User: The surface this antibody Fv covers is a helical stretch and neighbouring strands of its target, a UPF0033 domain-containing protein.

Target: MTHHLQVLGYVCPFPVVEAEKAMANLAPGDELVIDFDCTQATESLPRWAMQHGYRVTAFEQTGDAQWRIRIQKAS

Starting design: VH: QVQLVQSGAEVKKPGASVKVSCKAFGYTFTYYVMHWVRQAPGQGLEWVGWIDPEDGATRYAQKFQGRVTMTRDTSISTAYMELSRLRSDDTAVYYCARLRFAFGYRYDSWGQGTMVTVSS VL: DIQMTQSPSSVSASVGDRVTIACQASQYIDSFLNWYQQRPGKAPQLLIYKASTLQSGVPSRFSGSGSGTDFTLTINSLQPEDFATYYCQQNDNLPWTFGGGTKLEIK

Where do they meet?

Expert: The heavy chain covers the target's helical Glu43, Pro46, Arg47, Met50 and Gln51, and reaches Phe59 and Trp67. The light chain lies mainly along the strand from Arg55 to Phe59. Binder residues are marked heavy or light, unmarked ones are the target's, and numbering is sequential along each chain. All structures and outcomes are computed rather than measured, so they may be mistaken.

User: In the first trial, what's heavy Ala102→Asn likely to do to binding?

Expert: Likely nothing, so the starting design remains the current lead. Asparagine keeps alanine's packing against Thr42 and Glu43 and its backbone hydrogen bond to Glu43. It adds another hydrogen bond to Glu43, without evident benefit.

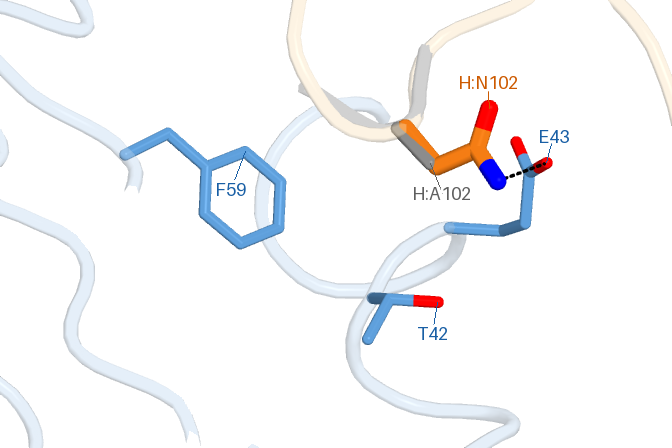
Heavy Ala102→Asn, with the old side chain gray, the new one orange, and target Thr42, Glu43 and Phe59 blue. The close-ups each come from a single predicted structure, whose polar contacts are dashed; the text goes by what most predictions agree on, which may be fewer bonds.

User: Does heavy Val33→Trp loosen the binder's hold?

Expert: No, the predicted hold is about the same. Valine only grazes Arg47 and Met50, whereas tryptophan rests against Met50 and Gln51. However, heavy Trp50 loses those same partners and heavy Thr30 loses its bond to Arg47, so the changes may cancel. Valine stays.

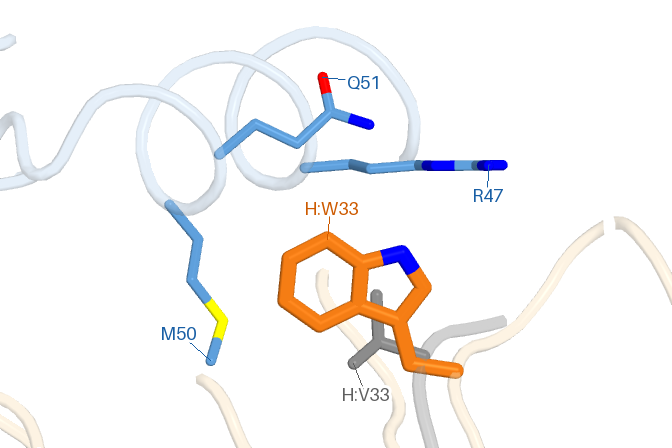
Heavy Val33→Trp beside target Arg47, Met50 and Gln51.

User: Characterise the binding outcome of heavy Tyr105→Val.

Expert: Greatly impaired binding is predicted, so tyrosine stays. Its ring in CDR-H3 lies against Pro46, Met50 and Val56, and it hydrogen-bonds to the Pro46 backbone. Valine, short and lacking a hydroxyl, probably cannot do either job as well, though this variant yields no reliable structure to inspect.

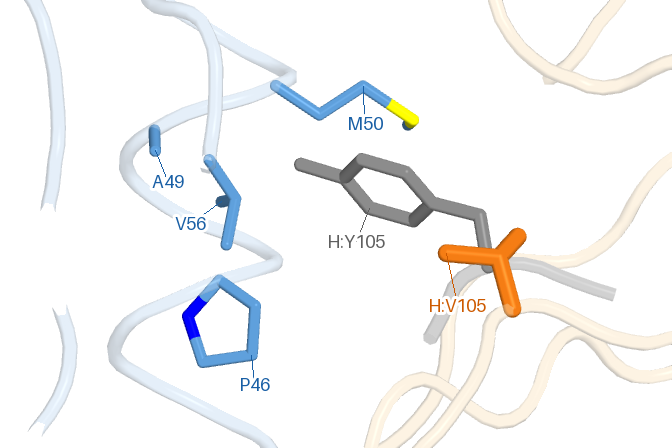
Heavy Tyr105→Val with target Pro46, Ala49, Met50 and Val56.

User: True or false: light Phe32→Arg strengthens binding.

Expert: True, predicted binding improves, and this becomes the current lead. Phenylalanine in CDR-L1 touches Val56 and Thr57; arginine instead lies against Arg55 and hydrogen-bonds to the Val56 backbone. These contacts seem to outweigh bringing positive charges together, although heavy-chain packing also shifts.

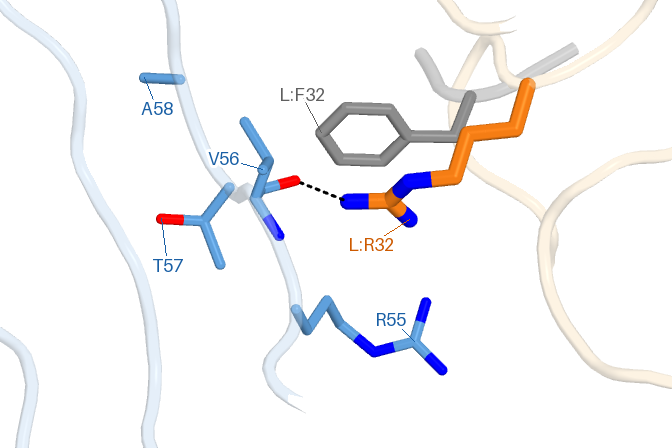
Light Phe32→Arg beside target Arg55, Val56, Thr57 and Ala58.

User: Categorise heavy Tyr31→Thr: affinity-enhancing, affinity-reducing or affinity-neutral.

Expert: Affinity-neutral, as modelled, and not carried forward. Both residues hydrogen-bond to Arg47 through their backbone, which may explain why the ring is dispensable.

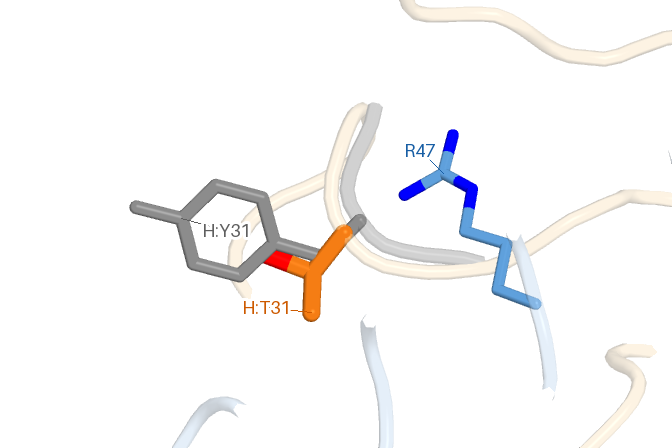
Heavy Tyr31→Thr beside target Arg47.

User: What's heavy Arg100→Asn likely to do to binding?

Expert: Likely diminish it, so arginine stays. It packs against Glu43 and forms a salt bridge with it, while the shorter, neutral asparagine makes no lasting target contact. Heavy Tyr32 also loses its packing on Glu43, and heavy Phe101 its backbone bond there, suggesting that arginine helps organise this patch.

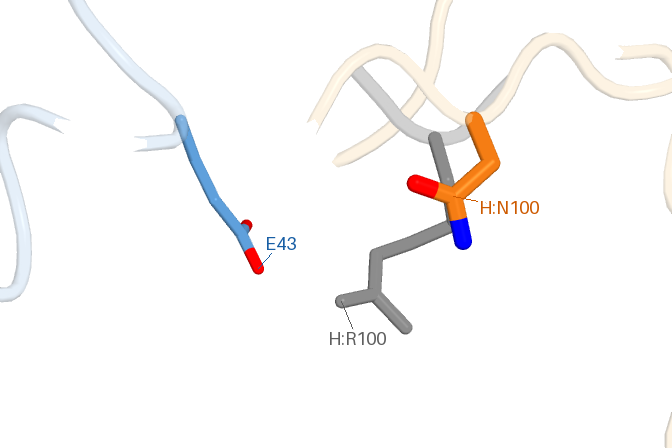
Heavy Arg100→Asn with target Glu43.

User: Does heavy Trp50→Tyr reduce the hold on the target?

Expert: No, the predicted hold becomes firmer, and the replacement joins light Arg32 in the current lead. In the preceding lead, this CDR-H2 tryptophan only brushes Met50 and Gln51. Tyrosine packs against both and hydrogen-bonds to Gln51, while heavy Glu54 gains a salt bridge with Arg47. A smaller ring with a polar tip seems to suit this partly greasy, partly polar spot.

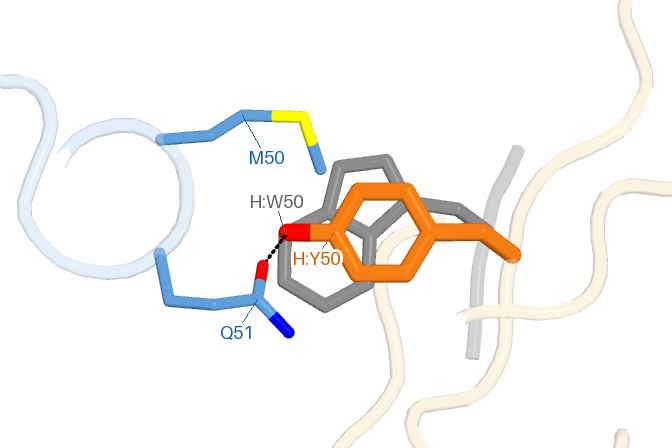
Heavy Trp50→Tyr beside target Met50 and Gln51.

User: Characterise the outcome of heavy Tyr31→Thr on this new lead.

Expert: Essentially unchanged binding is predicted. The backbone bond to Arg47 again survives, and added packing between heavy Asp52 and Gln51 brings no clear advantage. Tyrosine stays.

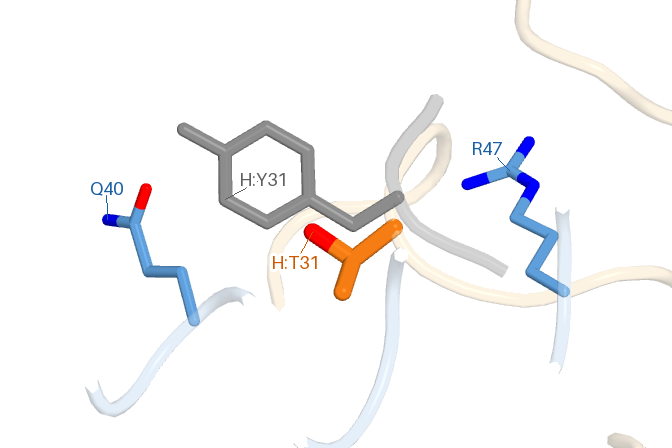
Heavy Tyr31→Thr beside target Gln40 and Arg47.

User: True or false: heavy Phe103→Arg strengthens binding.

Expert: False; predicted binding gets much weaker, and the replacement is dropped. Phenylalanine in CDR-H3 nestles against Phe59, Glu60 and Trp67. This largely aromatic patch probably suits a nonpolar ring better than a flexible, charged side chain, but the arginine variant cannot be placed with confidence.

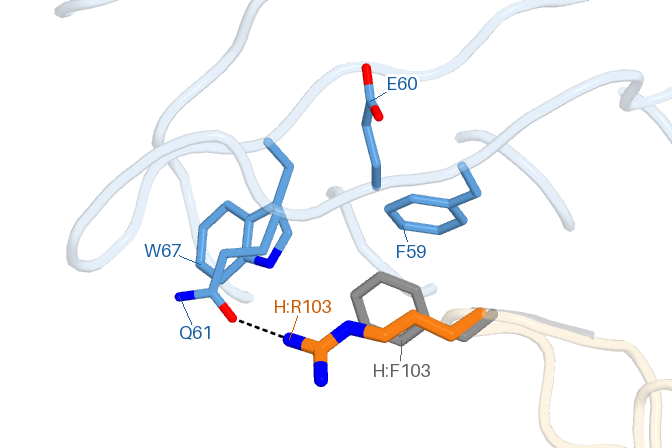
Heavy Phe103→Arg with target Phe59, Glu60, Gln61 and Trp67.

User: Categorise light Arg32→Leu: affinity-enhancing, affinity-reducing or affinity-neutral.

Expert: Strongly affinity-reducing, by prediction, so arginine stays. Leucine merely grazes Val56, giving up the bond to its backbone and the packing against Arg55. Heavy Tyr50 also loses its hydrogen bond to Gln51. Leucine may lack both the reach and the polarity this strand calls for.

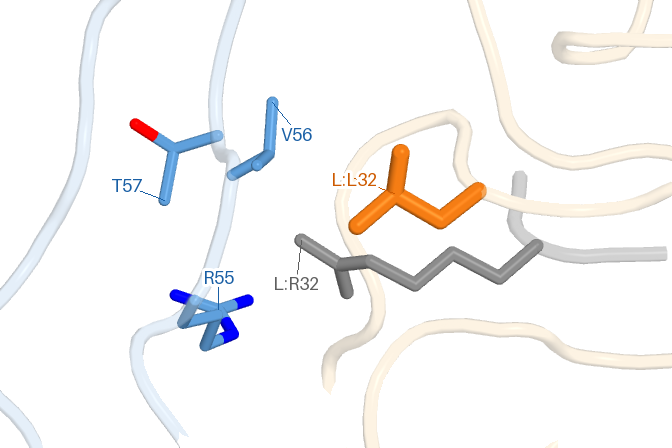
Light Arg32→Leu beside target Arg55, Val56 and Thr57.

User: What's the reversal, light Arg32→Phe, likely to do?

Expert: Likely diminish binding greatly. The ring returns to Val56 and Thr57, but arginine's contacts disappear, as does the bond from heavy Tyr50 to Gln51. Nonpolar packing appears a poor substitute here, and the current lead stands.

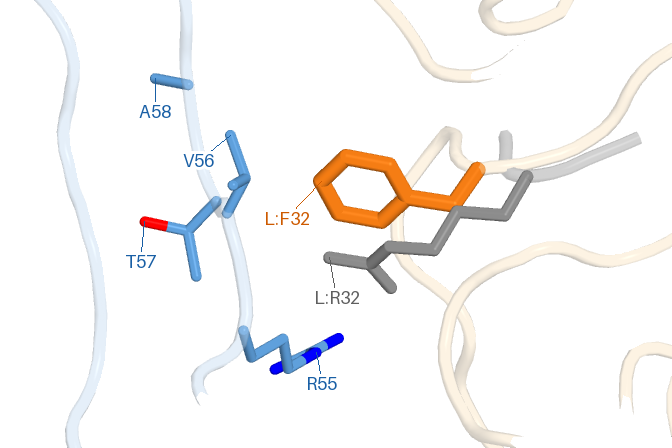
Light Arg32→Phe beside target Arg55, Val56, Thr57 and Ala58.

User: Does heavy Thr30→Gln weaken the hold?

Expert: No, the modelled hold is essentially unaffected. This CDR-H1 position bonds to Arg47 through its backbone with either residue, so the side chain probably matters little. Threonine stays.

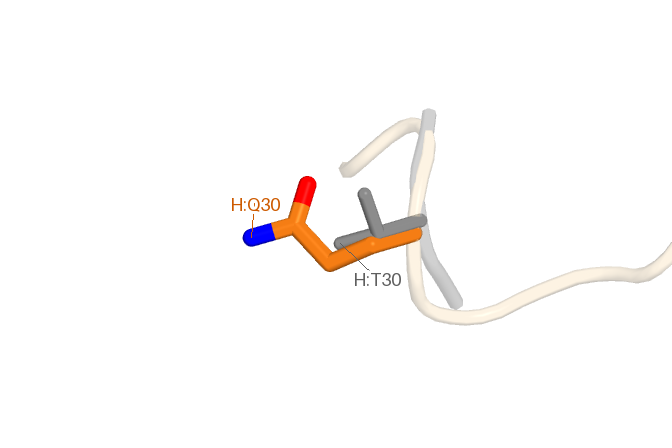
Heavy Thr30→Gln, with no target residue near enough to be drawn.

User: Characterise the binding outcome of heavy Asp52→Gln.

Expert: Impaired binding is predicted, so aspartate stays. Glutamine preserves the hydrogen bond to Gln51 but loses the salt bridge with Arg47. Heavy Thr30 and heavy Glu54 lose their links to Arg47 too, and heavy Tyr50 its bond to Gln51. The negative charge plausibly positions Arg47 for its other partners.

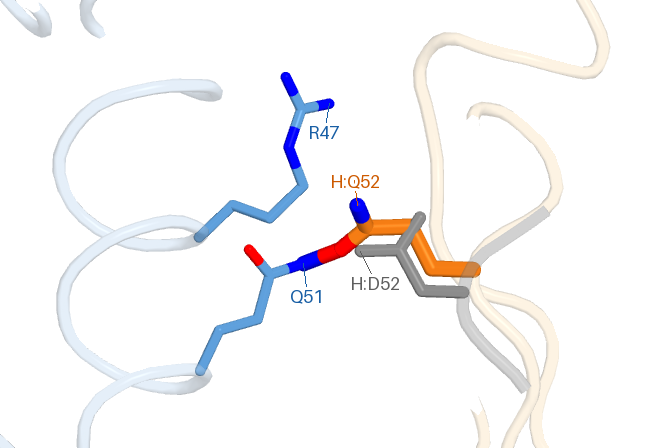
Heavy Asp52→Gln beside target Arg47 and Gln51.

User: True or false: light Leu94→Phe strengthens binding.

Expert: True, computed binding improves, and the replacement enters the current lead. Leucine in CDR-L3 has no consistent target contact, whereas phenylalanine reaches Met50, as heavy Val33 now does too. Enclosing the methionine's nonpolar side chain more fully may outweigh the loss of the hydrogen bond between heavy Tyr50 and Gln51.

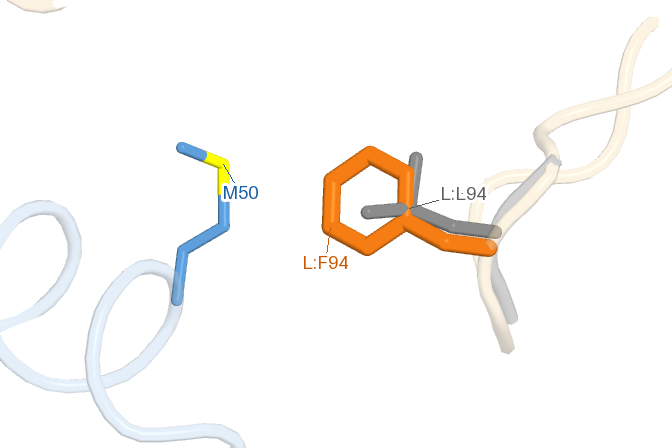
Light Leu94→Phe beside target Met50.

User: Categorise light Arg32→Tyr: affinity-enhancing, affinity-reducing or affinity-neutral.

Expert: Sharply affinity-reducing in the prediction, so arginine stays. Tyrosine retains the hydrogen bond to the Val56 backbone, so that bond alone seems insufficient. What disappears is the packing against Arg55, along with the backbone bond from light Asp92 to Arg55. Arginine's advantage may lie in engaging Arg55 and Val56 together.

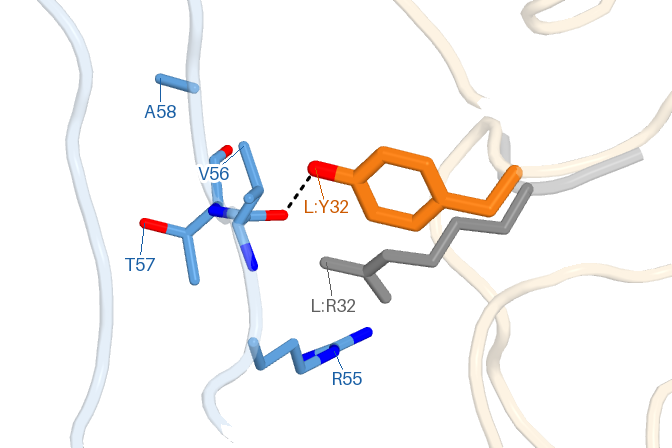
Light Arg32→Tyr beside target Arg55, Val56, Thr57 and Ala58.

User: What's light Asp92→Asn likely to do to binding?

Expert: Likely nothing, and it is not kept. The salt bridge with Arg55 becomes a hydrogen bond, the backbone bond persists, and heavy Tyr50 regains contact with Gln51. A similarly sized polar group seems adequate without the charge.

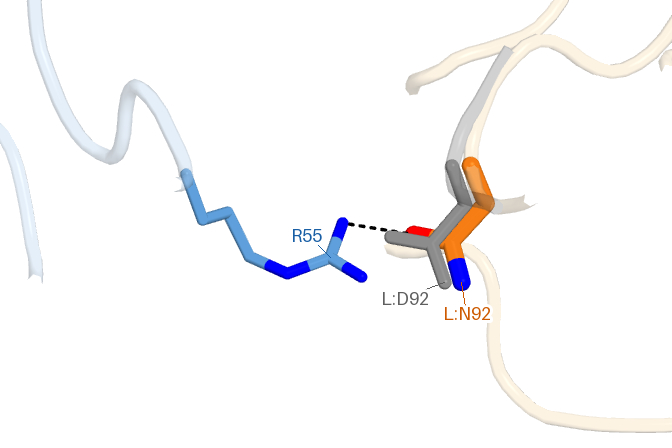
Light Asp92→Asn beside target Arg55.

User: Does heavy Tyr32→Arg reduce the hold?

Expert: No, the expected hold is about the same, so tyrosine stays. Arginine keeps the packing against Glu43 and adds a salt bridge. Heavy Arg100 already pairs with that glutamate, which may leave little for another positive charge to gain.

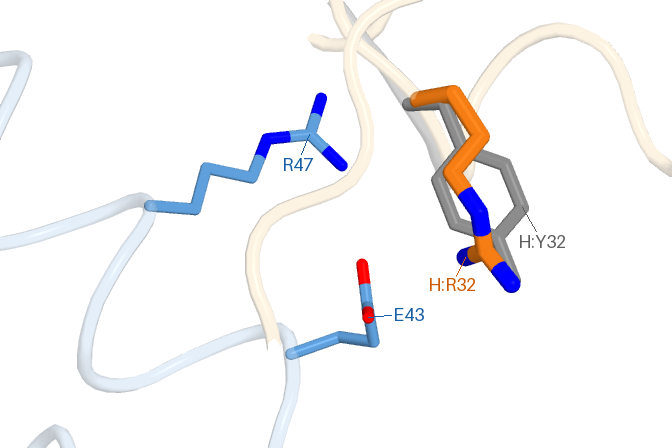
Heavy Tyr32→Arg beside target Glu43 and Arg47.

User: Which design is best overall?

Expert: The one carrying light Phe32→Arg, heavy Trp50→Tyr and light Leu94→Phe. It is predicted to bind far better than the start, with a confidently modelled interface.

Final design: VH: QVQLVQSGAEVKKPGASVKVSCKAFGYTFTYYVMHWVRQAPGQGLEWVGYIDPEDGATRYAQKFQGRVTMTRDTSISTAYMELSRLRSDDTAVYYCARLRFAFGYRYDSWGQGTMVTVSS VL: DIQMTQSPSSVSASVGDRVTIACQASQYIDSRLNWYQQRPGKAPQLLIYKASTLQSGVPSRFSGSGSGTDFTLTINSLQPEDFATYYCQQNDNFPWTFGGGTKLEIK

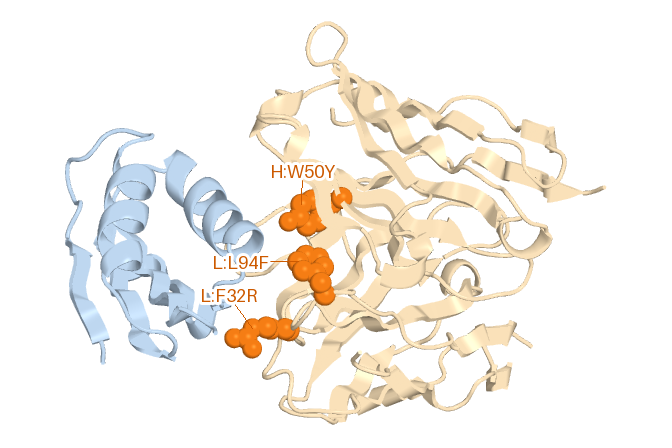
The whole final complex, with the target pale blue, the binder pale orange and side chains that differ from the start as orange spheres.

User: What does this target want from a binder?

Expert: The predictions favour aromatic rings around Met50: tyrosine at heavy 50, phenylalanine at light 94, and tyrosine at heavy 105, which also bonds to the Pro46 backbone. They favour phenylalanine at heavy 103 against Phe59 and Trp67, and complementary charges along the helix, with heavy Arg100 facing Glu43 and heavy Asp52 facing Arg47. On the strand, they prefer arginine at light 32 despite the nearby positive Arg55.

Heavy 30 and heavy 31, which bond through their backbones, tolerate the replacements tried, and light 92 accepts a neutral amide. Extra polar bonds to Glu43 and more bulk at heavy 33 bring no clear gain. The predictions argue against neutralising heavy Arg100 or heavy Asp52, trading the rings at heavy 103 and heavy 105 for a charged or small side chain respectively, and putting leucine, phenylalanine or tyrosine at light 32.